The starting design is an 89-residue helical minibinder modeled against a HicB family protein from Comamonadaceae, possibly just one domain of it.

Target sequence: MPAVHEAREIVVNVYYSQEARGFWAESPDLNGLAASGDTRAEVEQEARWAAETIYEYQGRGEPPNLVFRDAKISEE

Starting binder: QLSEDEWRAAIPMFRKMIDRYVARLRGRNPEVAEKIKDFFDELLDEGGGRMSAEEIQDAIDDFYSENSGPPEVFRFYIIAKGQLSALLN

Predicted starting complex, target first:
């Protein structure tokens, strides 16, 4: 089967925490992605930098587009 | 559990990400930034061949428990646990 080189989107879950007074992010699609920021725009920028860093370290070139969605953490 | 080789290979990525966070924090809360840097430097020295993944998680949990209050410590906790979780999977 030939390799498929489609760009894949990486879903990034963005959480707001009153305790942190800010945003943080993680991704079910990219292990190790973690970011924080004071604003939604800042946490999205940090997530992009984190994804680029992980891909660079893994030798995977440029990461695909990130898709940000608002998410809520329940207590487990 | 991380092997020593796996841990050593991950250190540059961990350091790059934490150093970025610490650099952003120094302008806002330098005392907390230095605590985080000191903890992370010790973790890398001790964790890199002597600690199980569970022990590293416990150390991060203990740091948070001992230093919680400032929002920046909570944000560090989330980032460190997230990055460590990736290595365990």
């Amino acid at each position: 089967m030939p390799a498929v080189h489609e760009a894949r989107e990486i879903v990034v879950n963005v959480y707001y925490s009153q305790e942190a007074r800010g945003f943080w992010a993680e991704s079910p699609d990219l292990n190790g992605l973690a970011a924080s920021g004071d604003t939604r725009a800042e946490v999205e920028q940090e997530a992009r930098w984190a994804a680029e860093t992980i891909y660079e370290y893994q030798g995977r070139g440029e990461p695909p587009n990130l898709v940000f969605r608002d998410a809520k953490i329940s207590e487990e | 559990q991380l092997s020593e080789d796996e841990w050593r290979a991950a250190i540059p990525m961990f350091r790059k990400m934490i150093d970025r966070y610490v650099a952003r924090l120094r302008g806002r809360n330098p005392e907390v930034a230095e605590k985080i840097k000191d903890f992370f430097d010790e973790l890398l020295d001790e964790g890199g061949g002597r600690m199980s993944a569970e022990e590293i998680q416990d150390a991060i949990d203990d740091f948070y428990s001992e230093n919680s209050g400032p929002p920046e410590v909570f944000r560090f906790y989330i980032i460190a646990k997230g990055q460590l979780s990736a290595l365990l999977n």

Binder helix 1 lies along a target helix, with M13 and M17 on the largely nonpolar patch of W49, A50, T53, I54 and Y57. Further along, the binder's R20, R24 and R28 pair with the target's acidic E42, E46 and D38. Binder helix 4 covers the neighboring strands and loops, and Y64 reaches in from helix 3. All structures and outcomes here come from computation, and none has been checked at the bench.

## Candidate 1

What is modeled here is Y21W, Y64W, P71S and Q83N, and the set appears to impair binding. No reliable pose emerges, so only the old contacts can guide us. Binder Y64 hydrogen-bonds to target E19, and P71 rests against target A20 and R21, while binder Y21 and Q83 only graze the surface. Losing the tyrosine hydroxyl or the proline ring could matter, but the mutations can't be separated.

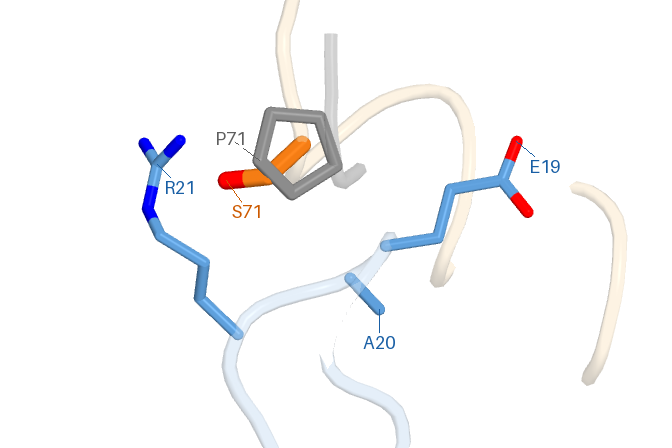
P71S near target E19, A20 and R21, with the old side chain gray, the new one orange and target residues blue. Throughout, dashed lines are the polar contacts of just the one model drawn; a bond that most other predictions lack is treated as absent in the text.

## Candidate 2

Predicted binding after M13F, R20M, R75M and I79Y is much weaker. The model cannot settle on a placement. Methionine cannot reproduce the salt bridges from binder R20 to target E46 or from R75 to target D38. Meanwhile, aromatic rings may crowd the spots where M13 meets target I54 and Y57 and I79 meets target A35.

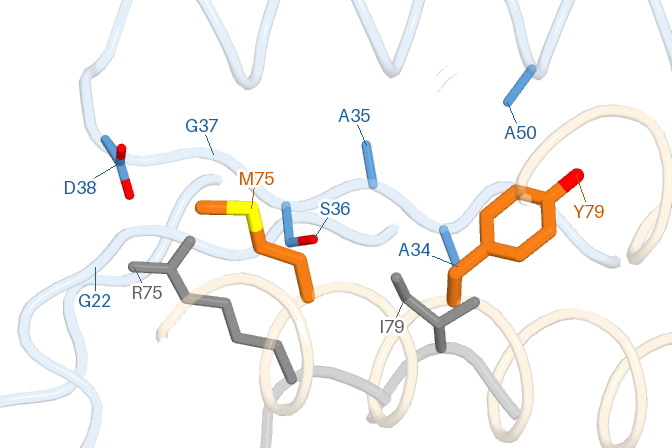
R75M and I79Y with target G22, A34 to D38 and A50.

## Candidate 3

If I had to sum up the prediction for P12L, M17L, R28L and I78V in a word, it'd be worse. The docking is again uncertain. Binder M17 spans target W49, A50, T53 and I54, and I78 leans on target W24, so shorter replacements may fall short. R28L also removes the charge that pairs with target D38, whereas P12 has no steady contact to lose.

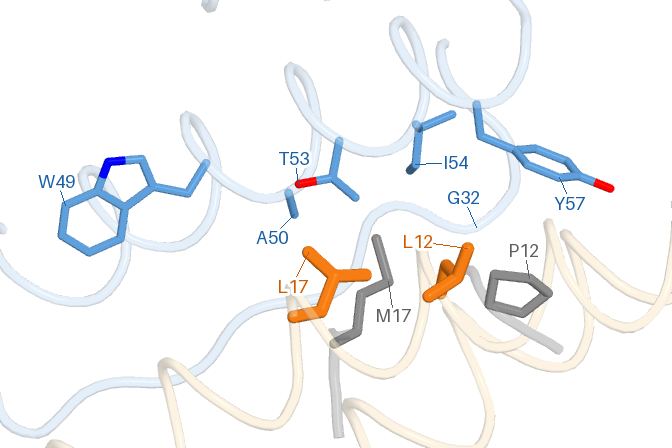
M17L and P12L with target G32, W49, A50, T53, I54 and Y57.

## Candidate 4

This time the model has R20Q, R24M, I78E and N89F, which appear to impair binding severely. There is no dependable pose. Neutralizing binder R20 and R24 leaves target E42 and E46 without their positive partners, and I78E puts a charge where a hydrocarbon met target W24. Either could be costly; binder N89 only brushes target N31.

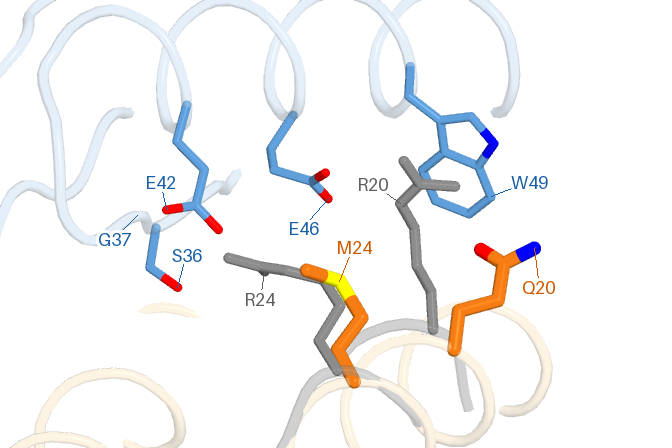
R24M and R20Q, laid onto the earlier design's pose, with target S36, G37, E42, E46 and W49.

## Candidate 5

Binding after R20W alone is predicted to be weaker. The complex no longer takes a clear shape. Arginine here lays its long chain against target W49 and ends in a salt bridge to target E46. Tryptophan offers plenty of surface, but it is uncharged and probably too bulky to serve both neighbors.

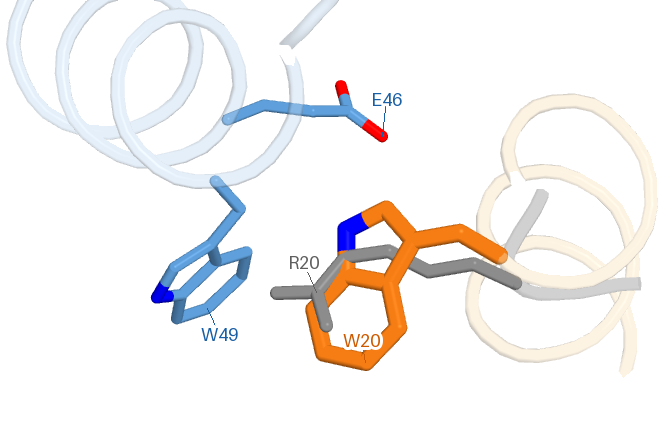
R20W beside target E46 and W49.

## Candidate 6

In a word, the prediction for M13L is neutral. The binder's methionine touches target I54 and Y57, while leucine touches T53 and Y57. That looks like an even trade between similarly sized hydrophobic side chains. The starting design remains the current lead.

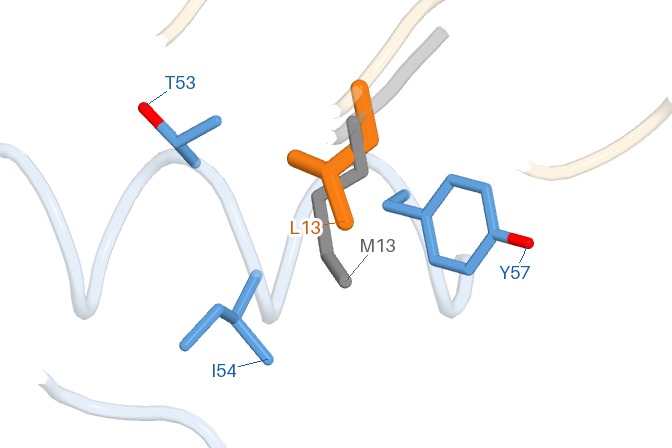
M13L beside target T53, I54 and Y57.

## Candidate 7

Modeled together, A10K, R20I, Y64H and F74Q appear to impair binding badly. No trustworthy pose comes out. Isoleucine cannot bond to target E46 as binder R20 does, histidine may not reach target E19 as Y64 does, and glutamine lacks the ring that F74 sets against target E19 and A20. Binder A10 only skims target Y57. No single culprit can be picked out.

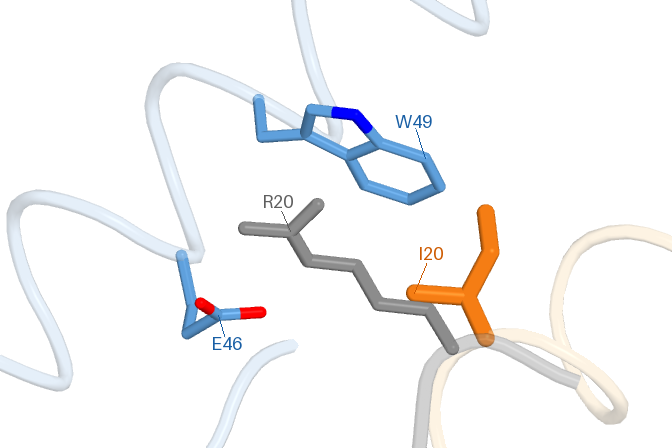
R20I, laid onto the earlier design's pose, with target E46 and W49.

## Candidate 8

Expected binding after R20V, Y21S, P71G and R75D is far weaker. The binder's position is left unresolved. R75D gives up hydrogen bonds to the backbone of target A20 and R21 and puts a negative charge near target D38, which probably repels it. The other mutations shrink binder side chains that face target E46, W49, S36, A20 and R21.

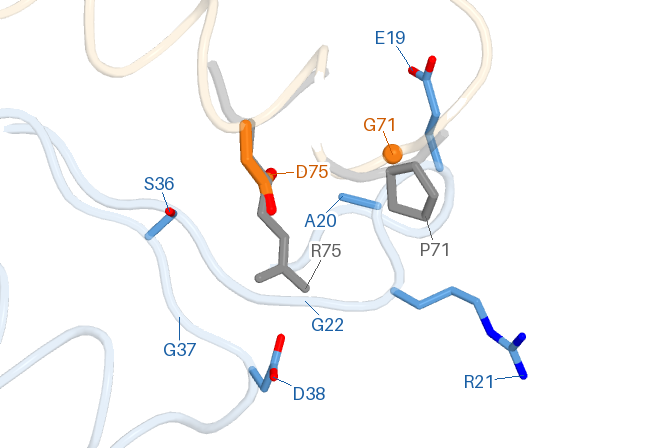
R75D and P71G with target E19 to G22 and S36 to D38.

## Candidate 9

My one-word summary of the prediction for P12I and R24K is better. Binder K24 keeps the arginine's salt bridges to target E42 and E46, and position 12 has no steady contact before or after, so the contacts don't explain the gain. Removing a proline may steady helix 1, though neither mutation is tested alone. Both go into the current lead.

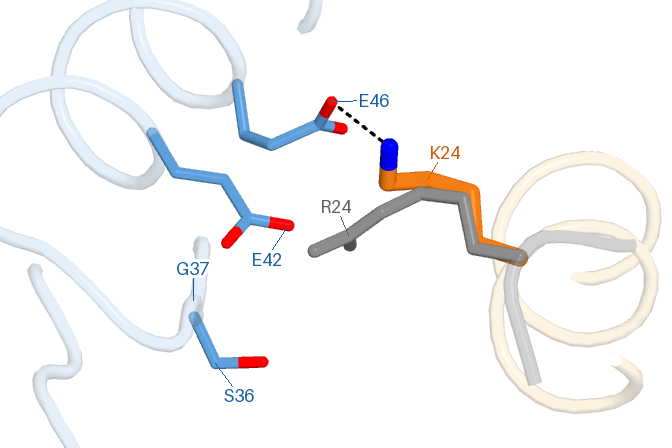
R24K with target S36, G37, E42 and E46.

## Candidate 10

What is modeled in this case is R20L, and it appears to impair binding heavily. The model loses its clear pose. Leucine might suit target W49, but it has nothing to offer target E46 in place of the arginine's salt bridge. Together with R20W, this suggests that hydrophobic surface is not enough at this binder position.

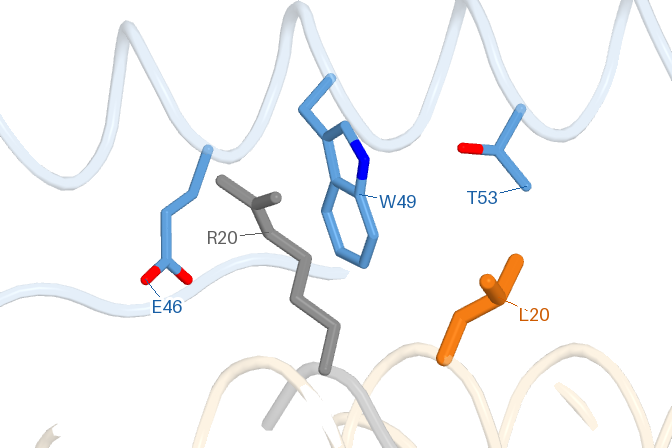
R20L with target E46, W49 and T53.

## Candidate 11

Computed binding after A10G is stronger. Neither alanine nor glycine makes a steady target contact in this background, although binder I79, over on helix 4, picks up target S36. Glycine usually destabilizes a helix, so the reason is unclear; a small shift in seating is one possibility. A10G joins the current lead.

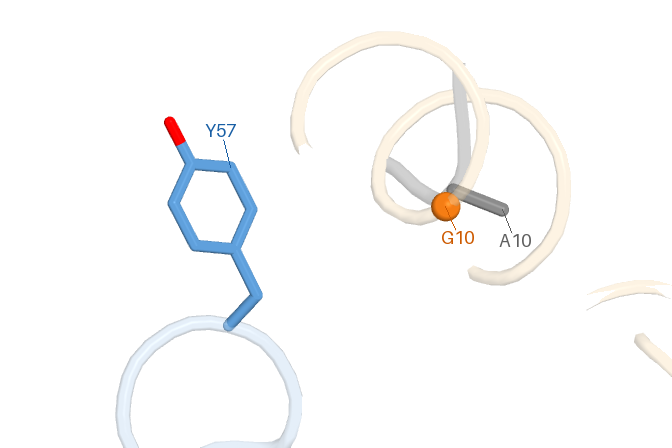
A10G near target Y57.

## Candidate 12

Summed up briefly, the prediction for M13L, R20H, I56L and A86L is much better. Binder H20 replaces the salt bridge to target E46 with a hydrogen bond and fits against both E46 and W49. Binder L86 rests on target N31 and G32, which alanine hardly reached. L13 keeps the methionine's contacts with target T53, I54 and Y57, and binder position 56 stays off the interface.

Elsewhere, binder Y21 and Q83 gain hydrogen bonds to the backbone of target S36 and G32, respectively, and K16 meets target T53. Binder R75, I79 and S85 give up contacts with target A20, S36 and G32, respectively. Since M13L was neutral earlier, I suspect H20 or L86, but neither is isolated. All four mutations are carried into the current lead.

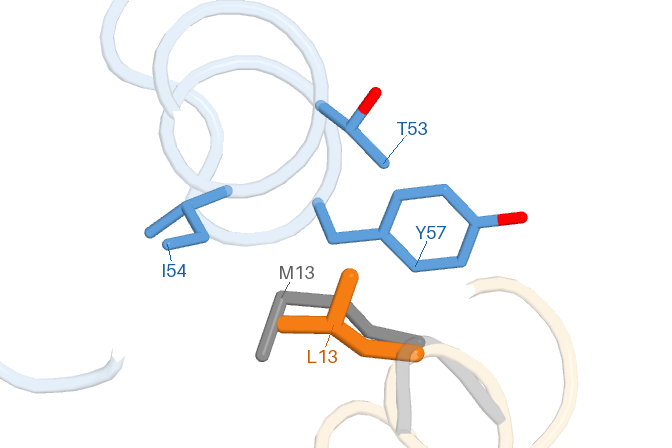
M13L with target T53, I54 and Y57.

## Candidate 13

Here the model has P71A and L87I, and the pair appears to impair binding sharply. Binder A71 still touches target A20 and R21, and position 87 has no steady contact either way. The changes show up elsewhere: binder I12 and K16 leave target Y57 as A9 reaches it, and target I54 trades binder L13 for L86. The binder may be sitting differently.

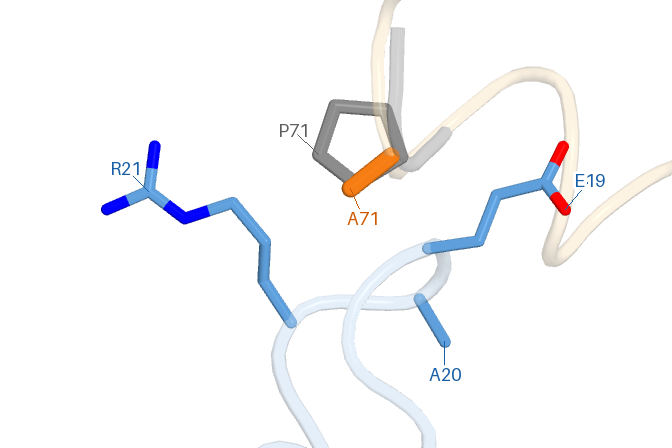
P71A with target E19, A20 and R21.

## Candidate 14

Binding after F74Y is predicted to be weaker. The binder's ring still lies against target E19 and A20, but the added hydroxyl gains no hydrogen bond to the target, so it may be a polar group with nothing to do. Farther off, binder M17 loses target T53, while S85 regains its bond to the backbone of target G32.

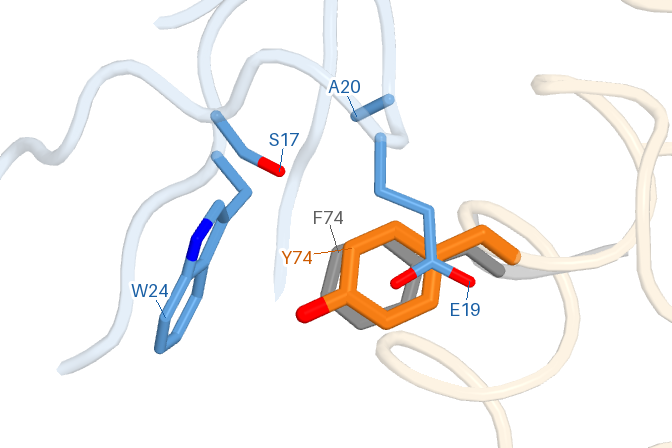
F74Y with target S17, E19, A20 and W24.

## Candidate 15

My short verdict on the prediction for I12F and N89D is much worse. Binder I12 touches target Y57 in the current lead, F12 does too, and D89 even adds a hydrogen bond to target N31. However, despite scattered gains elsewhere, binder K16 loses target Y57 and M17 loses target I54. The larger ring may unsettle helix 1, although the new negative charge could also be responsible.

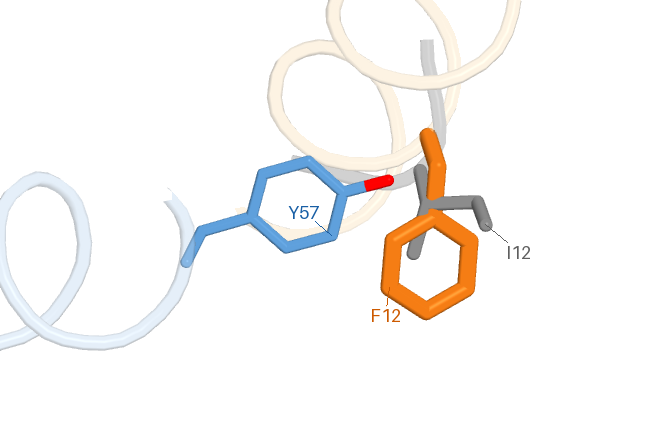
I12F beside target Y57.

## Candidate 16

Modeled on its own, L87I appears to impair binding greatly. Neither side chain steadily touches the target, yet binder Y21 loses its hydrogen bond and packing with target E46, and M17 loses target T53. Gains by binder R75 and S85 evidently don't compensate. Isoleucine branches close to the backbone and may disturb helix 4 or its packing within the binder. This mutation could account for candidate 13, leaving the effect of P71A unknown.

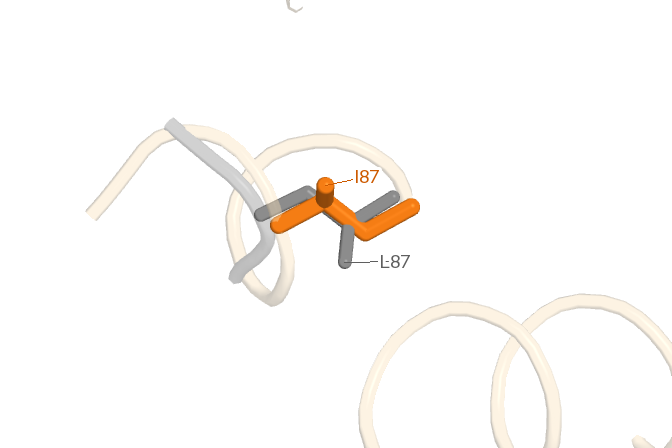
L87I, with no target residue close enough to be drawn.

## What this target wants

The best design overall is candidate 12, which carries A10G, P12I, M13L, R20H, R24K, I56L and A86L. Its modeled interface is confident, and its predicted binding is far better than that of the start.

Final binder: QLSEDEWRAGIILFRKMIDHYVAKLRGRNPEVAEKIKDFFDELLDEGGGRMSAEELQDAIDDFYSENSGPPEVFRFYIIAKGQLSLLLN

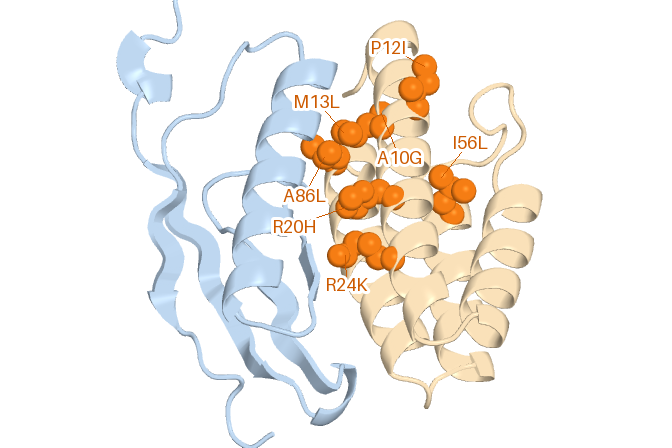
The final complex, with the target pale blue, the binder pale orange and side chains that differ from the start as orange spheres.

On binder helix 1, the predictions favor aliphatic side chains at 12, 13 and 17 over the target patch from W49 to Y57, with leucine or methionine acceptable at 13. Position 20 seems to need a polar group that can bond to target E46 while lying against W49, as histidine and arginine do. Binder Y21 also bonds to target E46, and the positive K24 and R28 answer target E42, E46 and D38.

On helix 4, the favored design keeps P71 and F74 against target A20, R75 bridging the target backbone and D38, and isoleucines at 78 and 79 against target W24 and A35. Binder Q83, S85 and L86 hold the target's N31–G32 loop, and Y64 from helix 3 bonds to target E19. Many of these positions were changed only in groups, if at all, so their individual requirements are less certain.

The clearest things to avoid, according to the predictions, are leucine or tryptophan at binder position 20, tyrosine at 74 and isoleucine at 87, even though that last position makes no steady contact. Stripping positive charge from the binder without offering the target's acidic residues another polar partner also looks risky.